# Designing a minibinder, change by change

The target was the mycothiol-dependent maleylpyruvate isomerase metal-binding domain-containing protein from Chloroflexota.

Target sequence: MTTTPIQTELLAALEQERITLSDLLPRFSDEQWRANTRSDGWTVHDIAMHIADSSYGLSLIILGEVQPNLPVNPETGWMDVDDLNEQRRQKNAALDRDKVMQRVTGSFDHARRAIEHTDDLDAPGPLGPSRTKRSWLQQIVSHVESHRQELEELIEQP

Starting binder sequence: MDLFAEKDRLVRDGVGTVSRDRARELLLAALELPIRSDGFVMPPGSDSVASSASELKAMLREIAETSDDTDELARALLVAVKAARRAQ

Predicted starting complex, target first:
């Protein structure tokens, strides 16, 4: 089975993020894990678990194994994944660090599978015809990269 | 102008308590603020997804410039202010 150039590039980028996170996440002390926050109050724990949740969920949606179910915000009437992310953050707050690390590792396996096994990259993606499957696969990788950069800022906090 | 207080009032009192021209004015003002959007946002009945702060601003600005629907303008205003609050 032939992997296209973009799939090869995405797999390499994803693997680099996996390696970087594998080196970075253990460097946080237990205190930093729960106390270091970005400006909106999300901790290292929250960010790491969000990487895992979003990579896992979007990968399964792109693969067609889970149907998207985006919550409608009752105040605005718009579909808004930020509301889901806050619910997941609260639900996951009690997970210990070892469990979060396992979820991060597993999410990379699912993201790799999604990149490897999605064919017809120019077909419409799972969340409407405005974006292709290729665009959503690119989003998985860029989302990990963005949050990894946040974690790099947080490791520098005293 | 206190856009965050107006959002809270509209949530409390209903989007029907703002006029079309006022909603447009407030939405345009809100678009001058920094915003944060980490997730995906979709208008009701749309096939379009905003997946970044810049895509969200573009979508909201299109609504501000082309809509004559008061309900649409007011709800877009709530989205804009919600995203701006996240950037604080």
């Amino acid at each position: 089975m032939t992997t296209t150039p973009i799939q090869t590039e995405l797999l390499a980028a994803l693997e680099q993020e996996r390696i970087t996170l594998s080196d970075l996440l253990p460097r946080f002390s237990d205190e930093q894990w729960r106390a270091n926050t970005r400006s909106d109050g999300w901790t290292v724990h929250d960010i790491a678990m969000h990487i895992a949740d979003s990579s896992y969920g979007l990968s399964l949606i792109i693969l067609g194994e889970v149907q998207p179910n985006l919550p409608v915000n009752p105040e605005t009437g718009w579909m808004d994944v930020d509301d889901l992310n806050e619910q997941r953050r609260q639900k996951n707050a009690a997970l210990d660090r070892d469990k979060v690390m396992q979820r991060v590792t597993g999410s990379f396996d699912h993201a790799r599978r999604a990149i490897e096994h999605t064919d017809d990259l120019d077909a419409p993606g799972p969340l409407g015809p405005s974006r292709t499957k290729r665009s959503w696969l690119q989003q998985i990788v860029s989302h990990v990269e963005s949050h990894r950069q946040e974690l790099e800022e947080l490791i520098e906090q005293p | 102008m206190d856009l965050f207080a107006e959002k809270d009032r509209l949530v409390r009192d209903g989007v029907g308590t703002v006029s079309r021209d006022r909603a447009r004015e407030l939405l345009l003002a809100a678009l001058e603020l920094p915003i944060r959007s980490d997730g995906f946002v979709m208008p009701p009945g749309s096939d379009s997804v905003a997946s970044s702060a810049s895509e969200l601003k573009a979508m909201l600005r299109e609504i501000a410039e082309t809509s004559d629907d008061t309900d649409e303008l007011a709800r877009a205003l709530l989205v804009a202010v919600k995203a701006a609050r996240r950037a604080q």

Every structure and every change in binding described here was computed, not measured.

## 1. S51->Y + R75->Q

Binder loop residue S51 hydrogen-bonded to target R131, while R75, in helix 4, bonded to the target's E75 backbone and rested against T76. This mutant was predicted to bind far less tightly than the parent sequence, which was kept. No reliable complex emerged. A bulky tyrosine or a shorter glutamine may have broken those bonds.

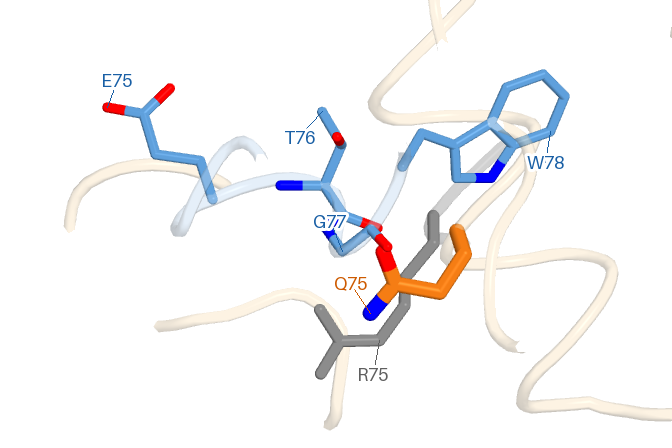
R75->Q overlaid on the parent pose near target E75, T76 and W78, with the old side chain gray, the new one orange and target residues blue. The close-ups each come from a single predicted structure, whose polar contacts are dashed; the text follows the consensus of the predictions, so the two can differ.

## 2. R36->G

Binder loop residue R36 formed a salt bridge with target E150 but lay near the target's positive R38. The mutant probably bound less strongly, by prediction, and was dropped. G36 made no lasting contact, and binder D38 lost its bridge to target R38. Glycine may have loosened the loop as well as removing a charge pair.

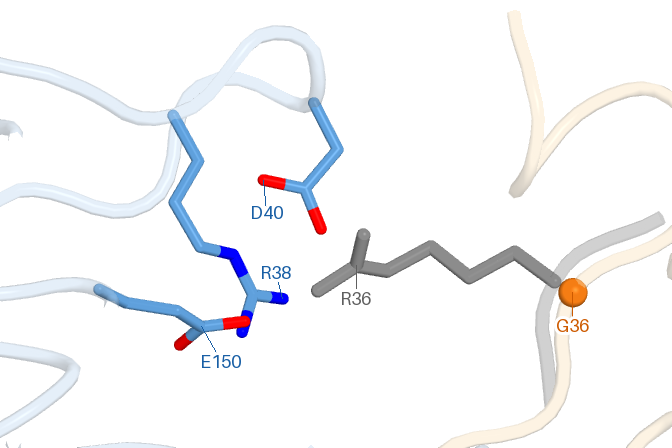
R36->G beside target R38, D40 and E150.

## 3. R36->E + L78->H

Binder R36 paired with target E150, and L78, in helix 4, leaned on target T76. In the prediction, this mutant greatly underperformed the parent sequence and was set aside. Its placement was uncertain. Glutamate might have repelled E150, though the polar histidine could also have contributed.

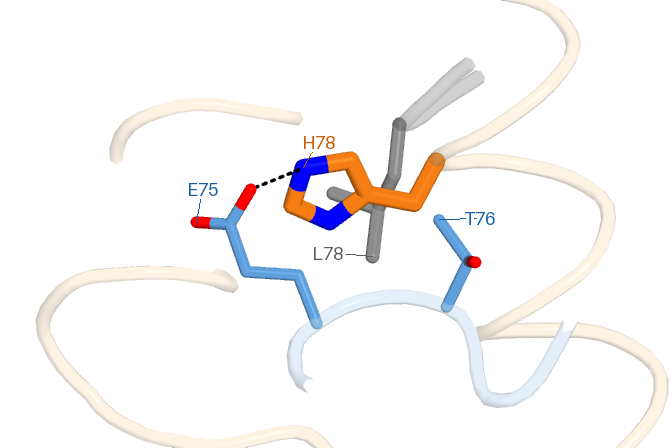
L78->H beside target E75 and T76.

## 4. F40->S + M42->D + K82->R

In the binder loop, F40 touched target V81, L127 and W136, M42 touched target M79, and both made backbone hydrogen bonds. K82, in helix 4, bridged to target D80 and D83. The changes yielded a far looser predicted binder and were discarded. No dependable structure resulted, plausibly because polar side chains suited this hydrophobic surface poorly.

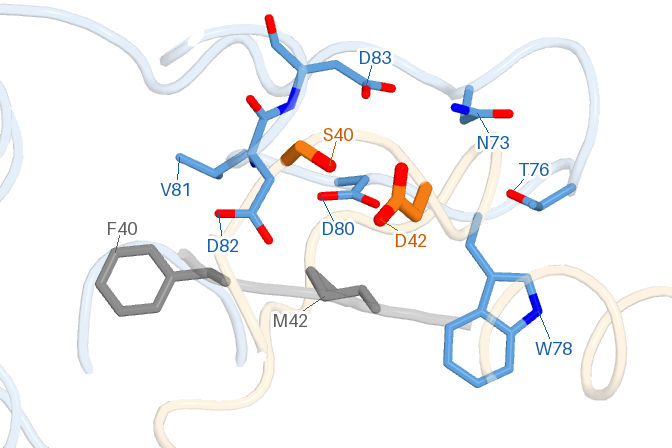
F40->S + M42->D overlaid on the parent pose near target W78, D80, V81 and D82.

## 5. D38->K + F40->L + L78->N

Binder loop residue D38 paired with target R38, near the target's acidic D40 and D82. Binder F40 covered the hydrophobic patch around target V81, and binder L78 met target T76. The mutant was modelled as binding much less tightly, so the parent sequence stood. Without a trustworthy complex, the charge reversal could not be separated from possible losses of packing.

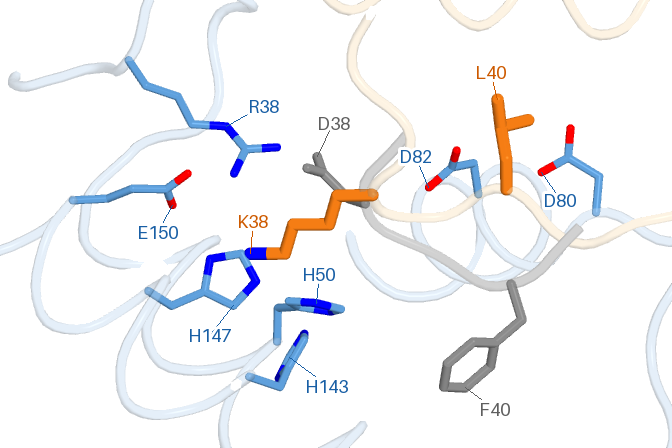
D38->K + F40->L overlaid on the parent pose near target R38, H50, D82 and H143.

## 6. V11->H + R75->N + A76->Y

V11, in binder helix 1, lay against target E75. In helix 4, R75 held target E75 and T76, while A76 grazed target W78. Computed binding was far weaker, and the mutant was dropped. It found no clear docking position. Tyrosine may have crowded W78, and asparagine may have lacked arginine's reach.

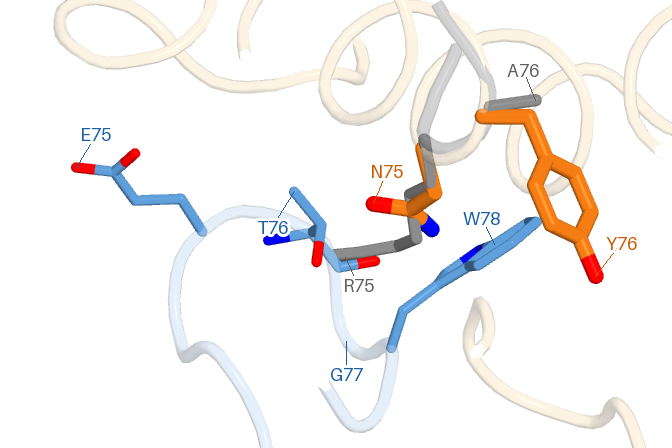
R75->N + A76->Y overlaid on the parent pose near target E75, T76 and W78.

## 7. F40->P

Binder F40 shared a backbone hydrogen bond with target V81 and nestled against V81, L127 and W136. The mutant was predicted to outperform the parent sequence by a wide margin, and replaced it.

P40 packed against target L70, V81 and L127, and the backbone bond disappeared, consistent with proline's missing amide hydrogen. Binder S51 gained contact with target Q139, binder K82 bridged to target D82, and binder R75 moved its hydrogen bond to the target's T76 backbone. Proline probably stiffened the loop in a favorable shape while keeping a nonpolar face toward the patch.

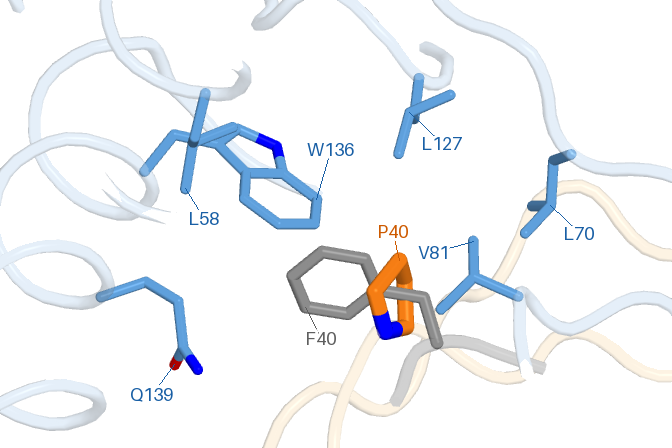
F40->P among target L70, V81, L127 and W136.

## 8. G39->Y + R75->Q

Binder loop residue G39 only brushed target V81, while binder R75 bonded to the target's T76 backbone. These changes yielded a much looser predicted binder and were not kept. The complex could not be placed reliably. Tyrosine may not have fitted the loop, although R75->Q had also been part of mutant 1.

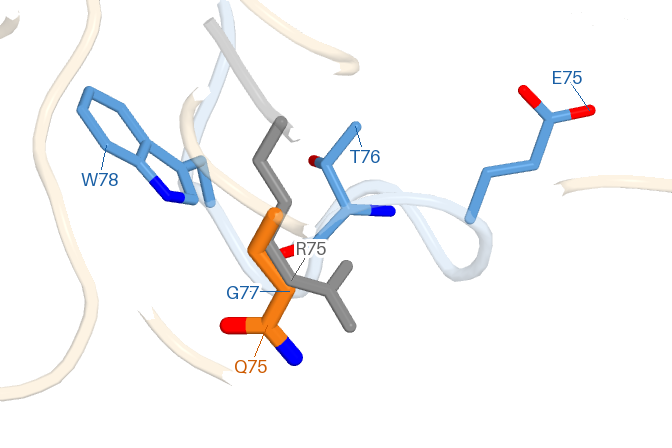
R75->Q beside target E75, T76 and W78.

## 9. K7->A + S48->Y + S51->G

K7, in binder helix 1, bridged to target E75. In the binder loop, S48 skimmed target S130, and S51 contacted target R131, W136 and Q139. The mutant was predicted to bind less tightly, leaving the parent sequence in place. Y48 packed against S130, G51 retained only a backbone bond to Q139, and A7 made no stable contact. The lost salt bridge was a plausible cause, though not isolated here.

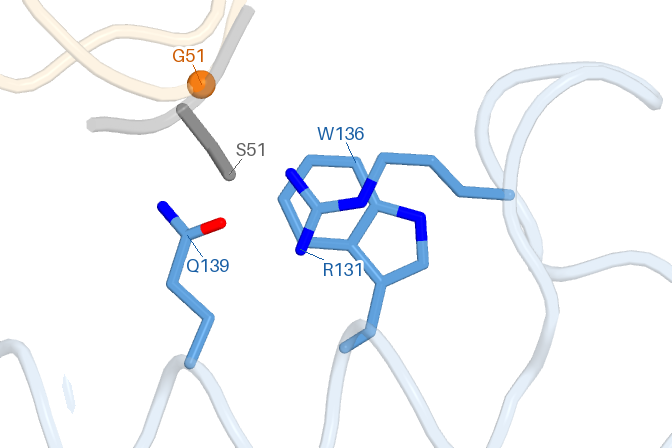
S51->G beside target R131, W136 and Q139.

## 10. R36->W + D38->F

Binder R36 and D38 formed salt bridges with target E150 and R38, respectively. The mutant was expected to bind far less strongly and was discarded. No convincing arrangement emerged. Two large aromatic groups were probably a poor match for this charged surface.

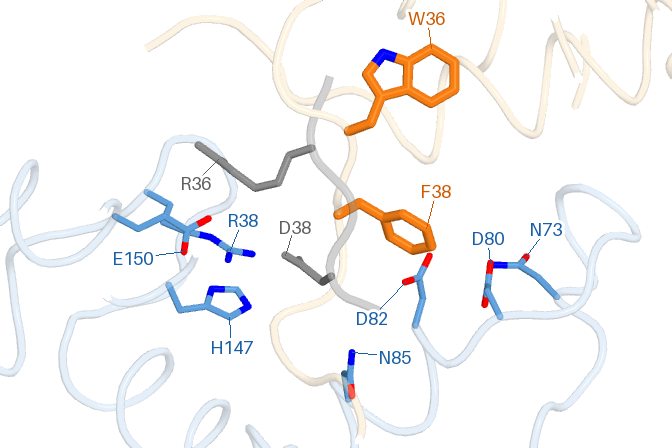
R36->W + D38->F overlaid on the parent pose near target R38, D82, H147 and E150.

## 11. R36->G + E55->A + I63->L

Binder R36 paired with target E150. In helix 3, E55 paired with target R131, and I63 touched target W78. The modelled mutant fell far short of the parent sequence and was dropped. L63 still reached W78, but G36 and A55 had no steady partners, and binder K7 and D38 also lost their salt bridges. The combined loss of charge pairs probably mattered.

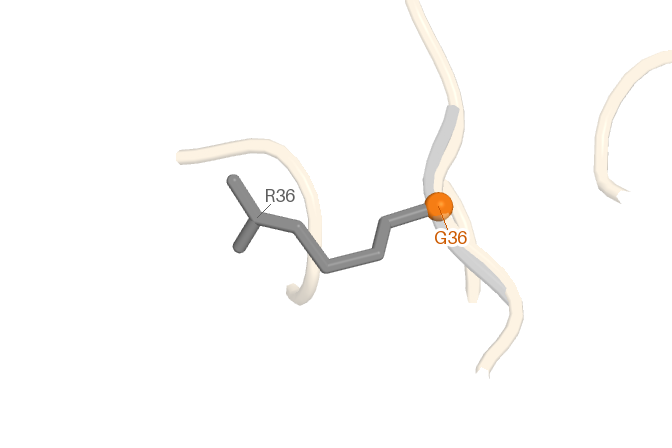
R36->G, with the old binder overlaid on the new pose and no target residue near enough to draw.

## 12. K7->N

Binder K7 reached from helix 1 to form a salt bridge with target E75. The change yielded a looser predicted binder and was not retained. N7 made no persistent contact, and binder P40 and M42 slipped off target L70, although P40 gained other contacts. Short, neutral asparagine apparently could not stand in for lysine, in keeping with mutant 9.

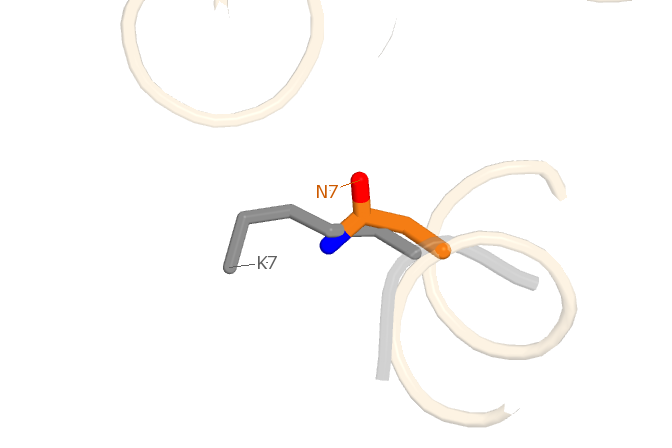
K7->N, with the old binder overlaid on the new pose and no target residue within drawing range.

## 13. R36->M + S51->G + D68->E

Binder R36 lay near target E150 and R38, and binder S51 contacted target R131, W136 and Q139. D68, in another binder loop, had no steady partner. This mutant was predicted to bind more tightly and became the parent sequence.

M36 and E68 made no lasting contacts, and G51 kept its backbone bond to Q139. Binder D38 left target R38 and the nearby acids D40 and E150, and hydrogen-bonded to target H50 and H143. Histidine partners and reduced charge repulsion may have outweighed the lost salt bridges, but no single change could be credited.

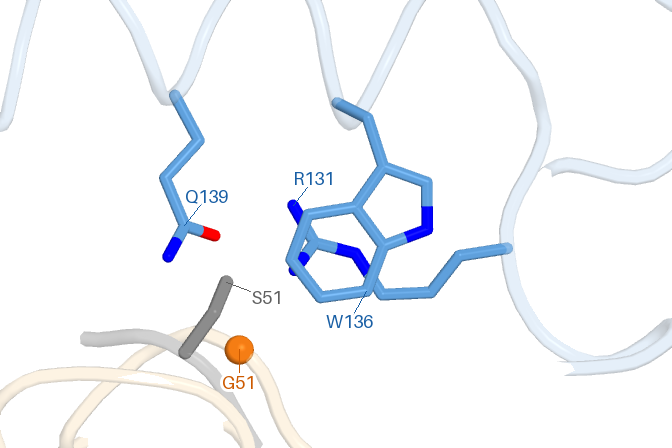
S51->G near target R131, W136 and Q139.

## 14. V49->A + D71->E

Binder loop residue V49 packed against target L127, R131 and W136, and its backbone bonded to target S130. D71, in helix 4, had no stable target contact. By prediction, the mutant bound more strongly, and both changes were carried forward.

A49 still touched W136 and gained a backbone-to-backbone bond with L127, while binder S48 bonded to the S130 backbone. The smaller side chain may have let the loop settle closer. E71 remained unengaged, but its contribution could not be excluded.

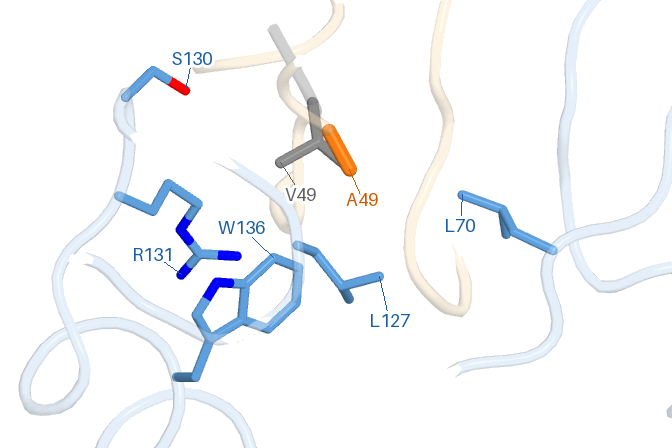
V49->A among target L127, S130, R131 and W136.

## 15. A76->M + V79->F + K82->Q

In binder helix 4, A76 grazed target W78, V79 rested on target T76 and W78, and K82 bridged to target D80 and D82. The mutant greatly underperformed the parent sequence in the prediction and was set aside. Its binding position was unresolved. Larger side chains may have crowded W78, while glutamine lacked the charge to pair with the aspartates.

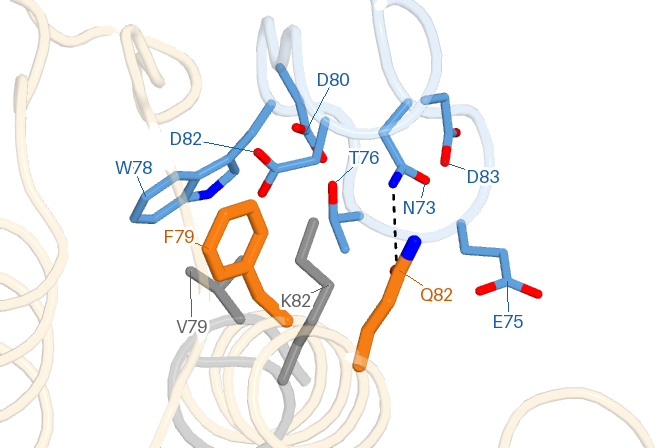
V79->F + K82->Q near target T76, W78, D80 and D82.

## 16. M36->R + P43->L + A50->F

In the binder loop, M36 brushed target S146 and E150, P43 lay against target W78, and A50 lightly touched target R131 and W136. The changes yielded a far looser predicted binder and were discarded. R36 regained the E150 bridge, L43 still met W78, and F50 found no steady partner. Binder D38 lost its bonds to target H50, H143 and H147, which may explain the decline.

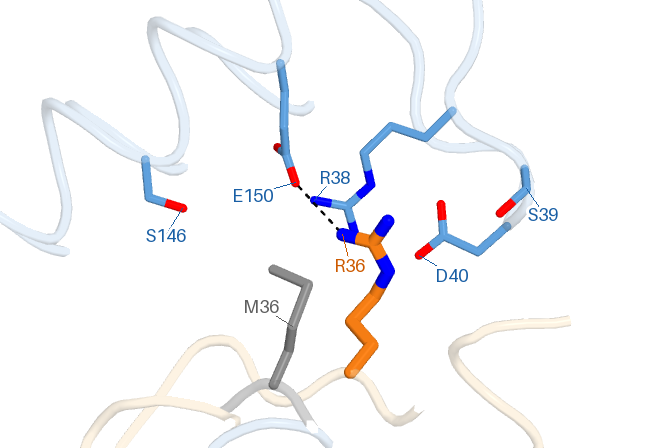
M36->R near target R38, S146 and E150.

## What this target wants from a binder

The best design was mutant 14, predicted to bind far better than the start, with a confidently modelled interface. It carried R36->M + F40->P + V49->A + S51->G + D68->E + D71->E.

Final sequence: MDLFAEKDRLVRDGVGTVSRDRARELLLAALELPIMSDGPVMPPGSDSAAGSASELKAMLREIAETSEDTEELARALLVAVKAARRAQ

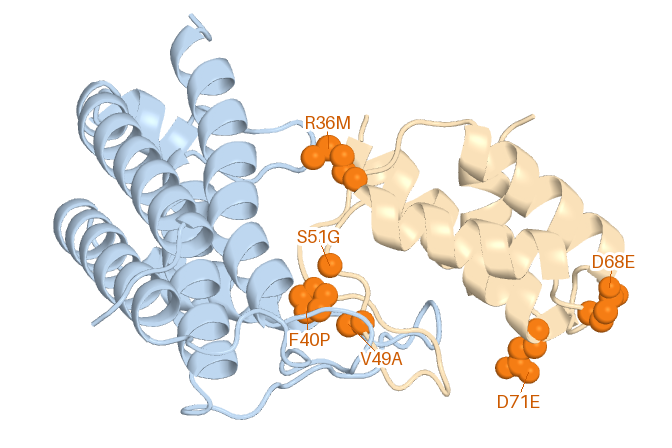
The final complex, with the target pale blue, the binder pale orange and side chains that differ from the start as orange spheres.

The predictions favored a binder loop with compact side chains. Proline at 40, against target L70, V81, L127 and W136, was the only gain traced to a single change. Small residues at 49 and 51 and methionine at 36 were favored in combinations, with binder D38 facing the target's histidines.

The remaining interface was inherited, and much of it was never varied alone. Nonpolar binder residues V41, P43, P44, L56, L60, I63 and V79 surrounded target W78, while binder M42 lay along target M79. Long, positive side chains suited the nearby polar groups: binder K7 met target E75, R75 met the target's T76 backbone, and K82 and R86 met target aspartates.

The predictions disfavored losing binder K7 or placing glycine at 36. Less certainly, because the changes came in groups, they disfavored polar residues at 40 and 42, replacing D38, shortening R75, and adding bulk at 39, 76 or 79.